Side-chain swaps in a minibinder for nucleoside 2-deoxyribosyltransferase

The target is nucleoside 2-deoxyribosyltransferase from Candidatus Saccharibacteria.

Target sequence: MIIKTPVSSNQDLTPDIFLAGGVTYSPNWQKEALEMLAGTDLVVANPRRDEIISAIGETARQQIIWEFENLKSAKVVLFWFPNAETIITFLELGKELARKSNIVVGVDPDYNRRFDIETQVHLELPRAVVYTTLDETVRVAAELCGEEL

Starting binder sequence: SLEALKKEVIEQLKEATAKLGENKEKYKKVIEDILKKYGGLLTAEELLEVVNSAAEKDTEDAAEFLQQVKKVLGEDKVNKVIKLAPKNILYYG

Predicted structure:
Amino acid sequence: MIIKTPVSSNQDLTPDIFLAGGVTYSPNWQKEALEMLAGTDLVVANPRRDEIISAIGETARQQIIWEFENLKSAKVVLFWFPNAETIITFLELGKELARKSNIVVGVDPDYNRRFDIETQVHLELPRAVVYTTLDETVRVAAELCGEEL
Amino acid sequence: SLEALKKEVIEQLKEATAKLGENKEKYKKVIEDILKKYGGLLTAEELLEVVNSAAEKDTEDAAEFLQQVKKVLGEDKVNKVIKLAPKNILYYG
Repeated sequence: MIIKTPVSSNQDLTPDIFLAGGVTYSPNWQKEALEMLAGTDLVVANPRRDEIISAIGETARQQIIWEFENLKSAKVVLFWFPNAETIITFLELGKELARKSNIVVGVDPDYNRRFDIETQVHLELPRAVVYTTLDETVRVAAELCGEEL
Repeated sequence: SLEALKKEVIEQLKEATAKLGENKEKYKKVIEDILKKYGGLLTAEELLEVVNSAAEKDTEDAAEFLQQVKKVLGEDKVNKVIKLAPKNILYYG
């Protein structure tokens, strides 16, 4: 597994999987997803970084640009909605549904806006499954990339 | 007194954080040294006073102070401070 982040040296790699979901005010679910994918050959884009950055300014602009480009180029976009605030993830989901991207969607069953997510996904992708565990969500994304976990 | 010491520590942190624009590496080290010695005495609310003071002038200085809090006092402490901070400050960590 190769991890691509906003600060990594491997920016010329195209992601197989982009990990879309909360990075501020949310559990580090990206760490759990990466642990599951560790034995694969996949390139995984992880927008969560160790640094605390300002919400505005050049560093924030570069983060937003990085997320925009890697969401667009990724072979699969994995959405996970933890039981936490995740306003930007809703924006991203709406854009990727409209772009008809290859997405996998999971949501914590206790998330207060779960019904909105399930309904929006169903309206755009009537046959898609919205998973209720991170484990299932990651396994399906890996399978779409030809990896069995 | 303990309260007098806490008040002095907060003022020193505010002053060092306000000077990050003058010499980032020097004042990062000053903040780190103060937090190593006295940071354990401060609540998240008291640390927030430094964040708010810095953010009035430059949100990047506030973010750098929080990075030092994370480094010295740990992730649980910095997350408590971030939860109290205004929502218009975006942090990744």

Every structure here is a computed model, and every binding outcome is a prediction rather than a measurement.

What does A63G do in the binder's fourth helix? The starting design, our current lead, cannot be placed reliably on the target, so A63 has no assignable contacts. The candidate is predicted to bind more weakly. Its placement is also uncertain, though glycine's flexibility may destabilize the helix.

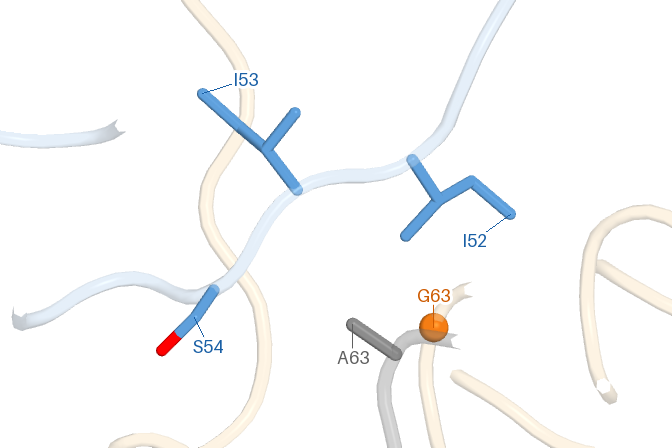
Binder swap A63G beside target I52, I53 and S54, with the old side chain gray, the new one orange and target residues blue. Only one of the repeated predictions is pictured each time, with dashes for its possible hydrogen bonds; only those that persist from model to model count as bonds in the text.

How does T59I/K87E fare, changing the same helix and the binder's terminal loop? Neither old residue has known partners. The pair is computed to be unfavorable. No dependable pose emerges to explain this, and neither swap can be blamed alone.

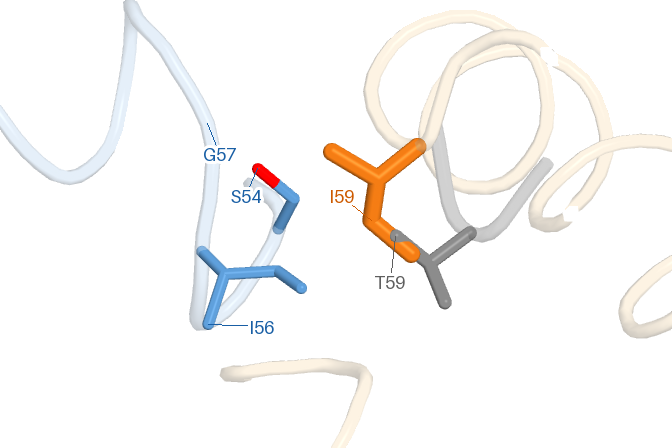
Binder swap T59I near target S54, I56 and G57.

What about E60T/Y91M, again altering helix and loop residues whose contacts are unknown? Predicted affinity is about unchanged, so the starting design remains the current lead. In this candidate, binder T60 grazes target S54, while M91 rests against target I53, A55, A60 and Q63 and hydrogen-bonds to I53, backbone to backbone. Plausible contacts evidently do not guarantee a gain.

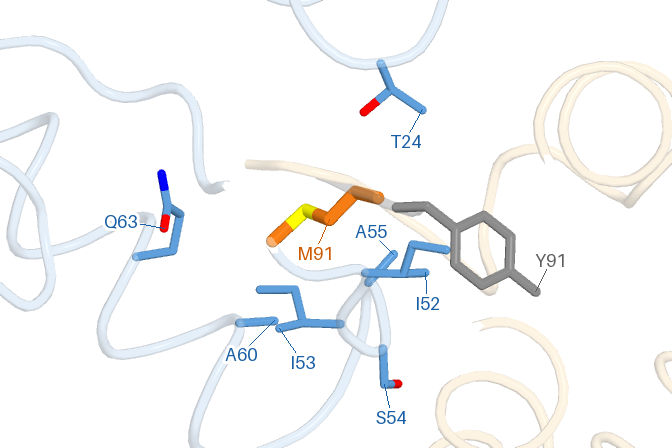
Binder swap Y91M among target residues including I53, A55, A60 and Q63.

Does reversing a charge in the binder's fourth helix with K70E matter? K70 has no established partner in the current lead. The swap is expected to hurt. The complex remains too uncertain for contacts to say why.

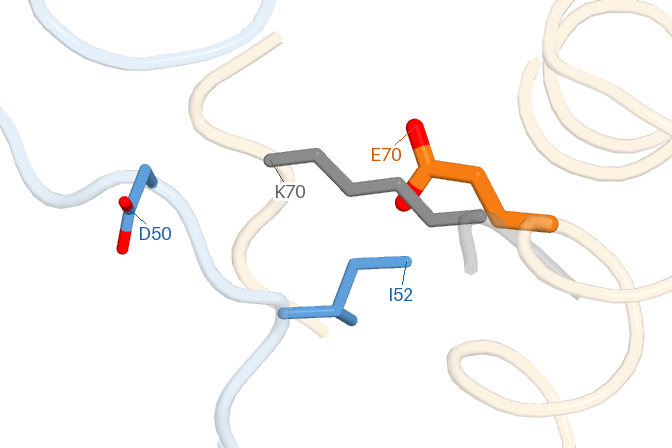
Binder swap K70E near target D50 and I52.

What follows from Y92D, which trades a binder loop aromatic of unknown contacts for a small acid? Predicted affinity rises sharply, and this candidate becomes the current lead. The binder now has a well-defined pose, with D92 lying against target T24 and Y25. It hydrogen-bonds to the backbone of target V23, T24 and Y25, and its own backbone also bonds to that of V23. A short carboxylate probably suits this loop because it can accept hydrogen bonds from backbone amides where a ring would not fit.

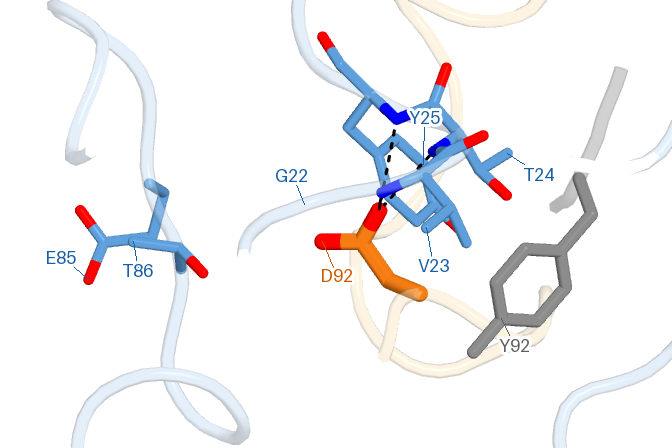
Binder swap Y92D by target V23, T24 and Y25, with the two binders overlaid.

How does the binder's loop respond to K87Y/L90I? K87 leans on target Y25, while L90 touches target T24, Y25 and I52 and hydrogen-bonds to Y25 through its backbone. The modelled interface deteriorates badly. No reliable pose remains; branching near the backbone at 90 or bulk at 87 could distort the loop, but the effects cannot be separated.

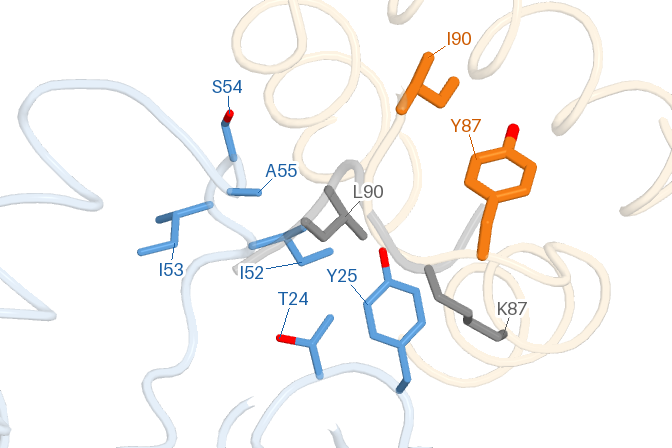
Binder swaps K87Y/L90I overlaid on the current lead, near target T24, Y25 and I52.

And L90V alone, shortening the binder leucine that meets target T24, Y25 and I52? Predicted affinity falls. V90 keeps T24 and I52 but loses Y25. Elsewhere, binder I82, P86 and Y91 lose contacts with target T24, Y25 and A60, respectively. Leucine's reach and shape seem to help seat the surrounding residues.

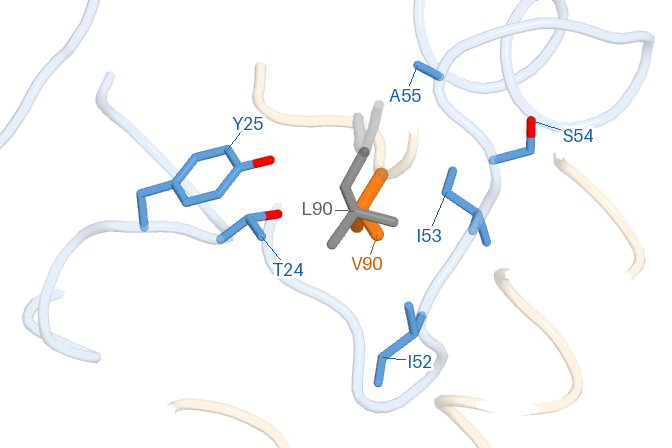
Binder swap L90V with target T24, Y25 and I52.

What happens with D92W, replacing the binder aspartate that bonds to the target backbone from V23 to Y25? This candidate is predicted to bind far more weakly. It can no longer be positioned with confidence. Tryptophan, like the original tyrosine, is bulky and lacks a carboxylate, supporting the inference that this site prefers a small hydrogen-bond acceptor.

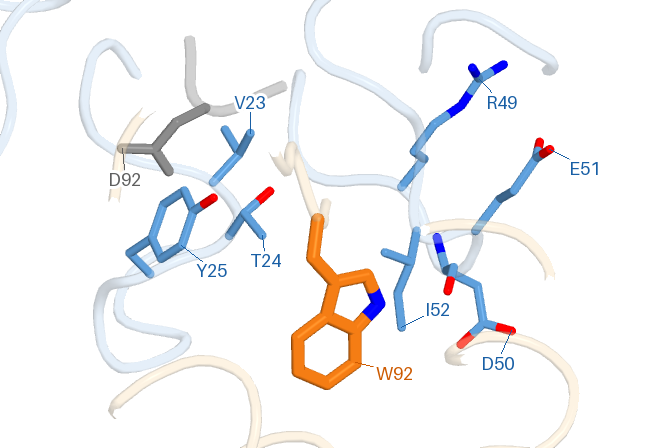
Binder swap D92W overlaid on the current lead, beside target V23, T24 and Y25.

What is the effect of P86R, given that this binder loop proline hydrogen-bonds to target Y25 through its backbone? The swap is computed to be strongly unfavorable. R86 preserves that bond, but binder K70 leaves target I52, Y91 leaves target A60, and D92 loses its backbone-to-backbone bond with target V23. Proline's rigidity may hold the loop in a shape that serves other residues.

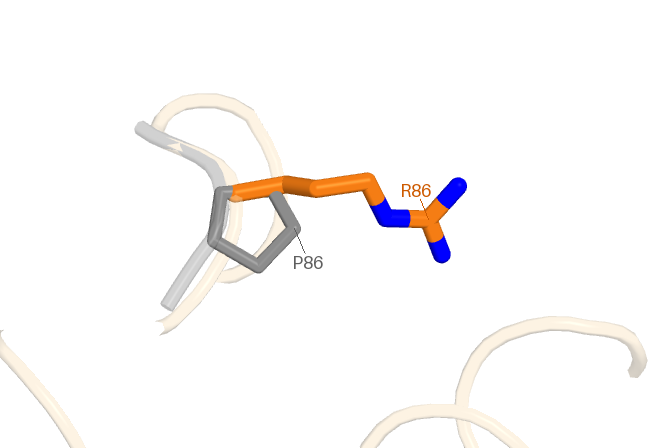
Binder swap P86R, with no target residue near enough to be drawn.

How does K87R compare, keeping the positive charge of the binder lysine that rests on target Y25? The modelled interface deteriorates. R87 still lies against Y25 and adds hydrogen bonds to it and to the backbone of target E85, yet binder D92 loses its backbone pairing with target V23. The new bonds may come at the price of a shifted loop.

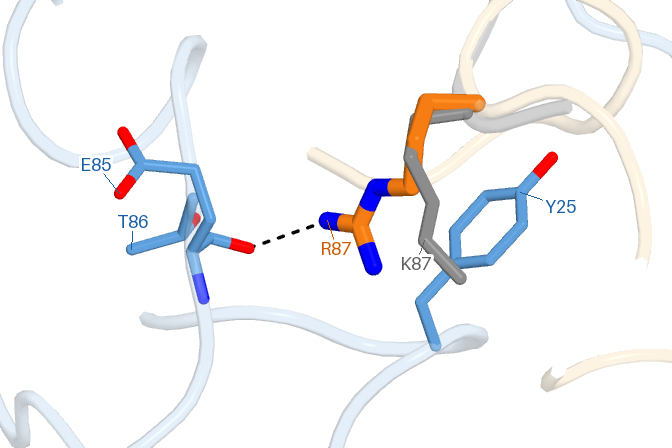
Binder swap K87R near target Y25, E85 and T86.

Where does T59Y/Y91K leave the design? Binder T59 hydrogen-bonds to target S54. Binder Y91 nestles among target V23, I53, A60, Q63, I64 and E67, bonding to E67 and, through its backbone, to T24 and I53. Predicted affinity falls steeply, and no trustworthy pose is found. Lysine may fill that largely nonpolar pocket poorly, or tyrosine may crowd position 59; the pair cannot distinguish these explanations.

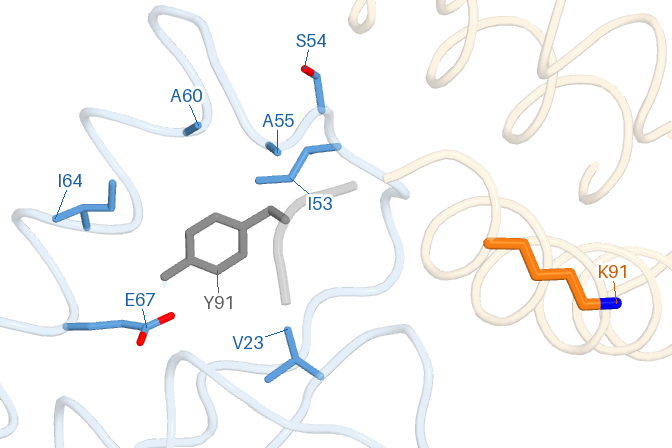
Binder swap Y91K overlaid on the current lead, among target V23, I53, A60, I64 and E67.

What comes of A85T/G93K in the binder's terminal loop? A85 only brushes target Y25, and G93 has faint contact with target V23, E67, I88 and E92. The candidate is predicted to bind more tightly and becomes the current lead. T85 remains peripheral, whereas K93 lies along target G21, V23, P47 and E67 and forms salt bridges with target E67 and E92. Its backbone also hydrogen-bonds to target T86, I87, I88 and T89. In exchange, binder L90 and D92 lose their bonds to target Y25, and D92 its backbone pairing with V23. A long, positive side chain reaching acidic partners is the likelier source of the gain, although neither swap is tested alone.

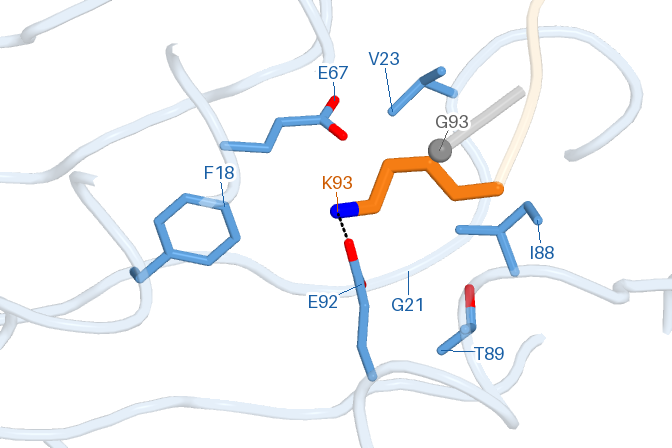
Binder swap G93K with target G21, V23, E67, T89 and E92.

What does A63Q change, now that binder A63 is seen to sit against target I52, I53 and S54? It is expected to hurt considerably. Q63 keeps those neighbors and bonds to the I52 backbone, but binder E60 loses target S54, and binder L66 and K70 lose target I52. The longer side chain probably props the helix away. Taken with the glycine result, this suggests that alanine balances small size with helix stability.

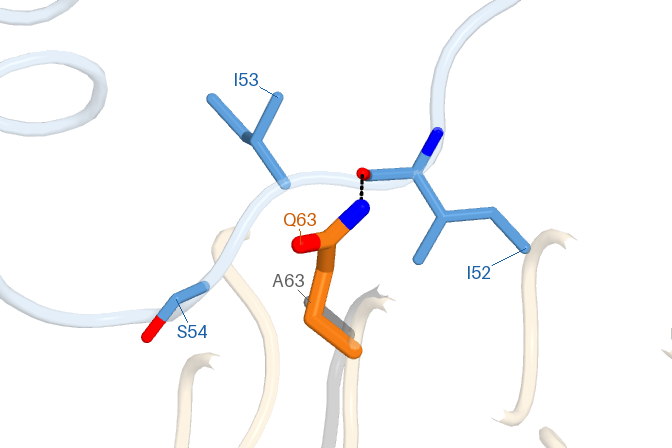
Binder swap A63Q against target I52, I53 and S54.

How does Q67N play out one helical turn along, where binder Q67 just skims target E51 and I52? The modelled interface improves, making this the current lead. N67 settles against both residues and hydrogen-bonds to the I52 backbone, although binder K70 no longer rests on I52. The shorter amide seems better matched to the gap between helix and target.

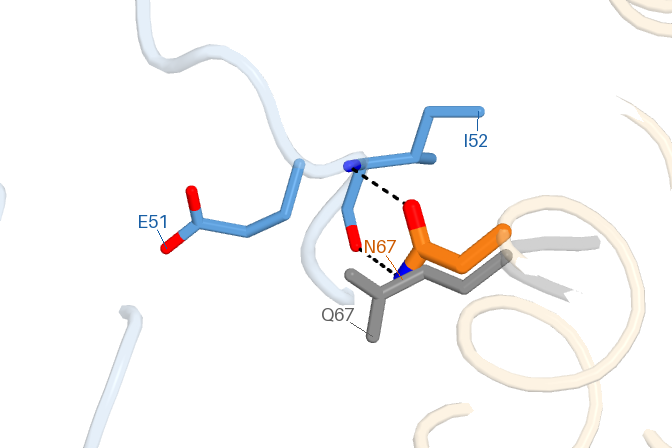
Binder swap Q67N beside target E51 and I52.

What does I82Y do in the binder's fifth helix, where isoleucine touches target T24, Y25 and I52? The candidate is predicted to bind much more weakly. Y82 has the same partners, so the contacts do not explain the drop, though a large ring may fit awkwardly here.

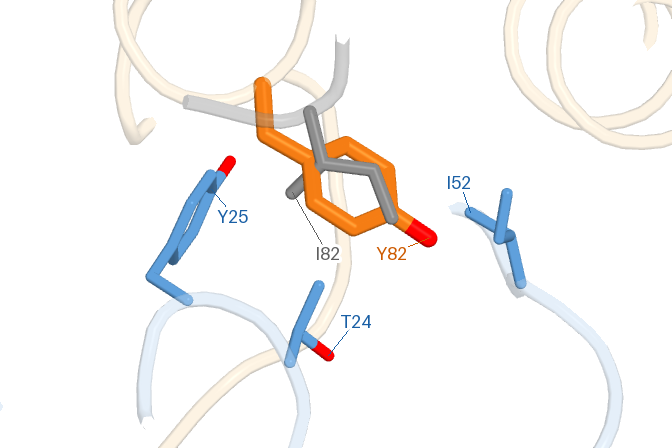
Binder swap I82Y with target T24, Y25 and I52.

The best design overall carries Q67N/A85T/Y92D/G93K. It has a confidently modelled interface and is predicted to bind far more tightly than the starting design.

Final binder sequence: SLEALKKEVIEQLKEATAKLGENKEKYKKVIEDILKKYGGLLTAEELLEVVNSAAEKDTEDAAEFLNQVKKVLGEDKVNKVIKLTPKNILYDK

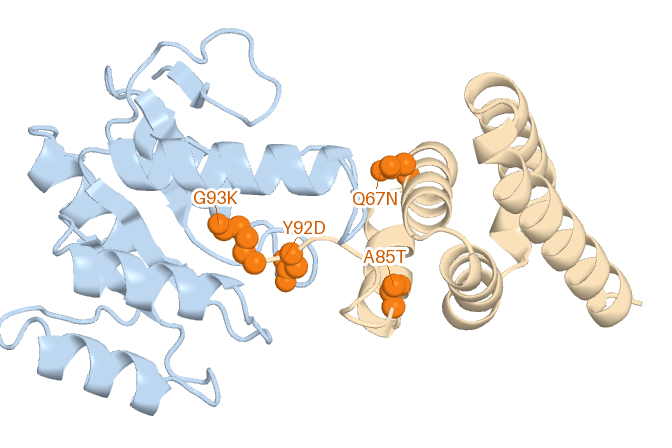
The final complex, with the target pale blue, the binder pale orange and side chains that differ from the start as orange spheres.

For this target, the predictions favor a binder anchored by its terminal loop: tyrosine at 91 in the pocket around target I53, I64 and E67, aspartate at 92 against the backbone of target V23 and T24, and probably lysine at 93 to meet target E67 and E92. They also favor a rigid proline at binder position 86, with I82, K87 and L90 gathered around target Y25. Along the binder's fourth helix, they prefer compact residues facing target E51 to S54, namely alanine at 63 and asparagine at 67, and lysine over glutamate at 70, near target D50.

The models argue against aromatics at binder positions 82 and 92, arginine at 86 or 87, valine at 90, and glycine or glutamine at 63. They also suggest that an added hydrogen bond should be weighed against whatever the rest of the interface gives up.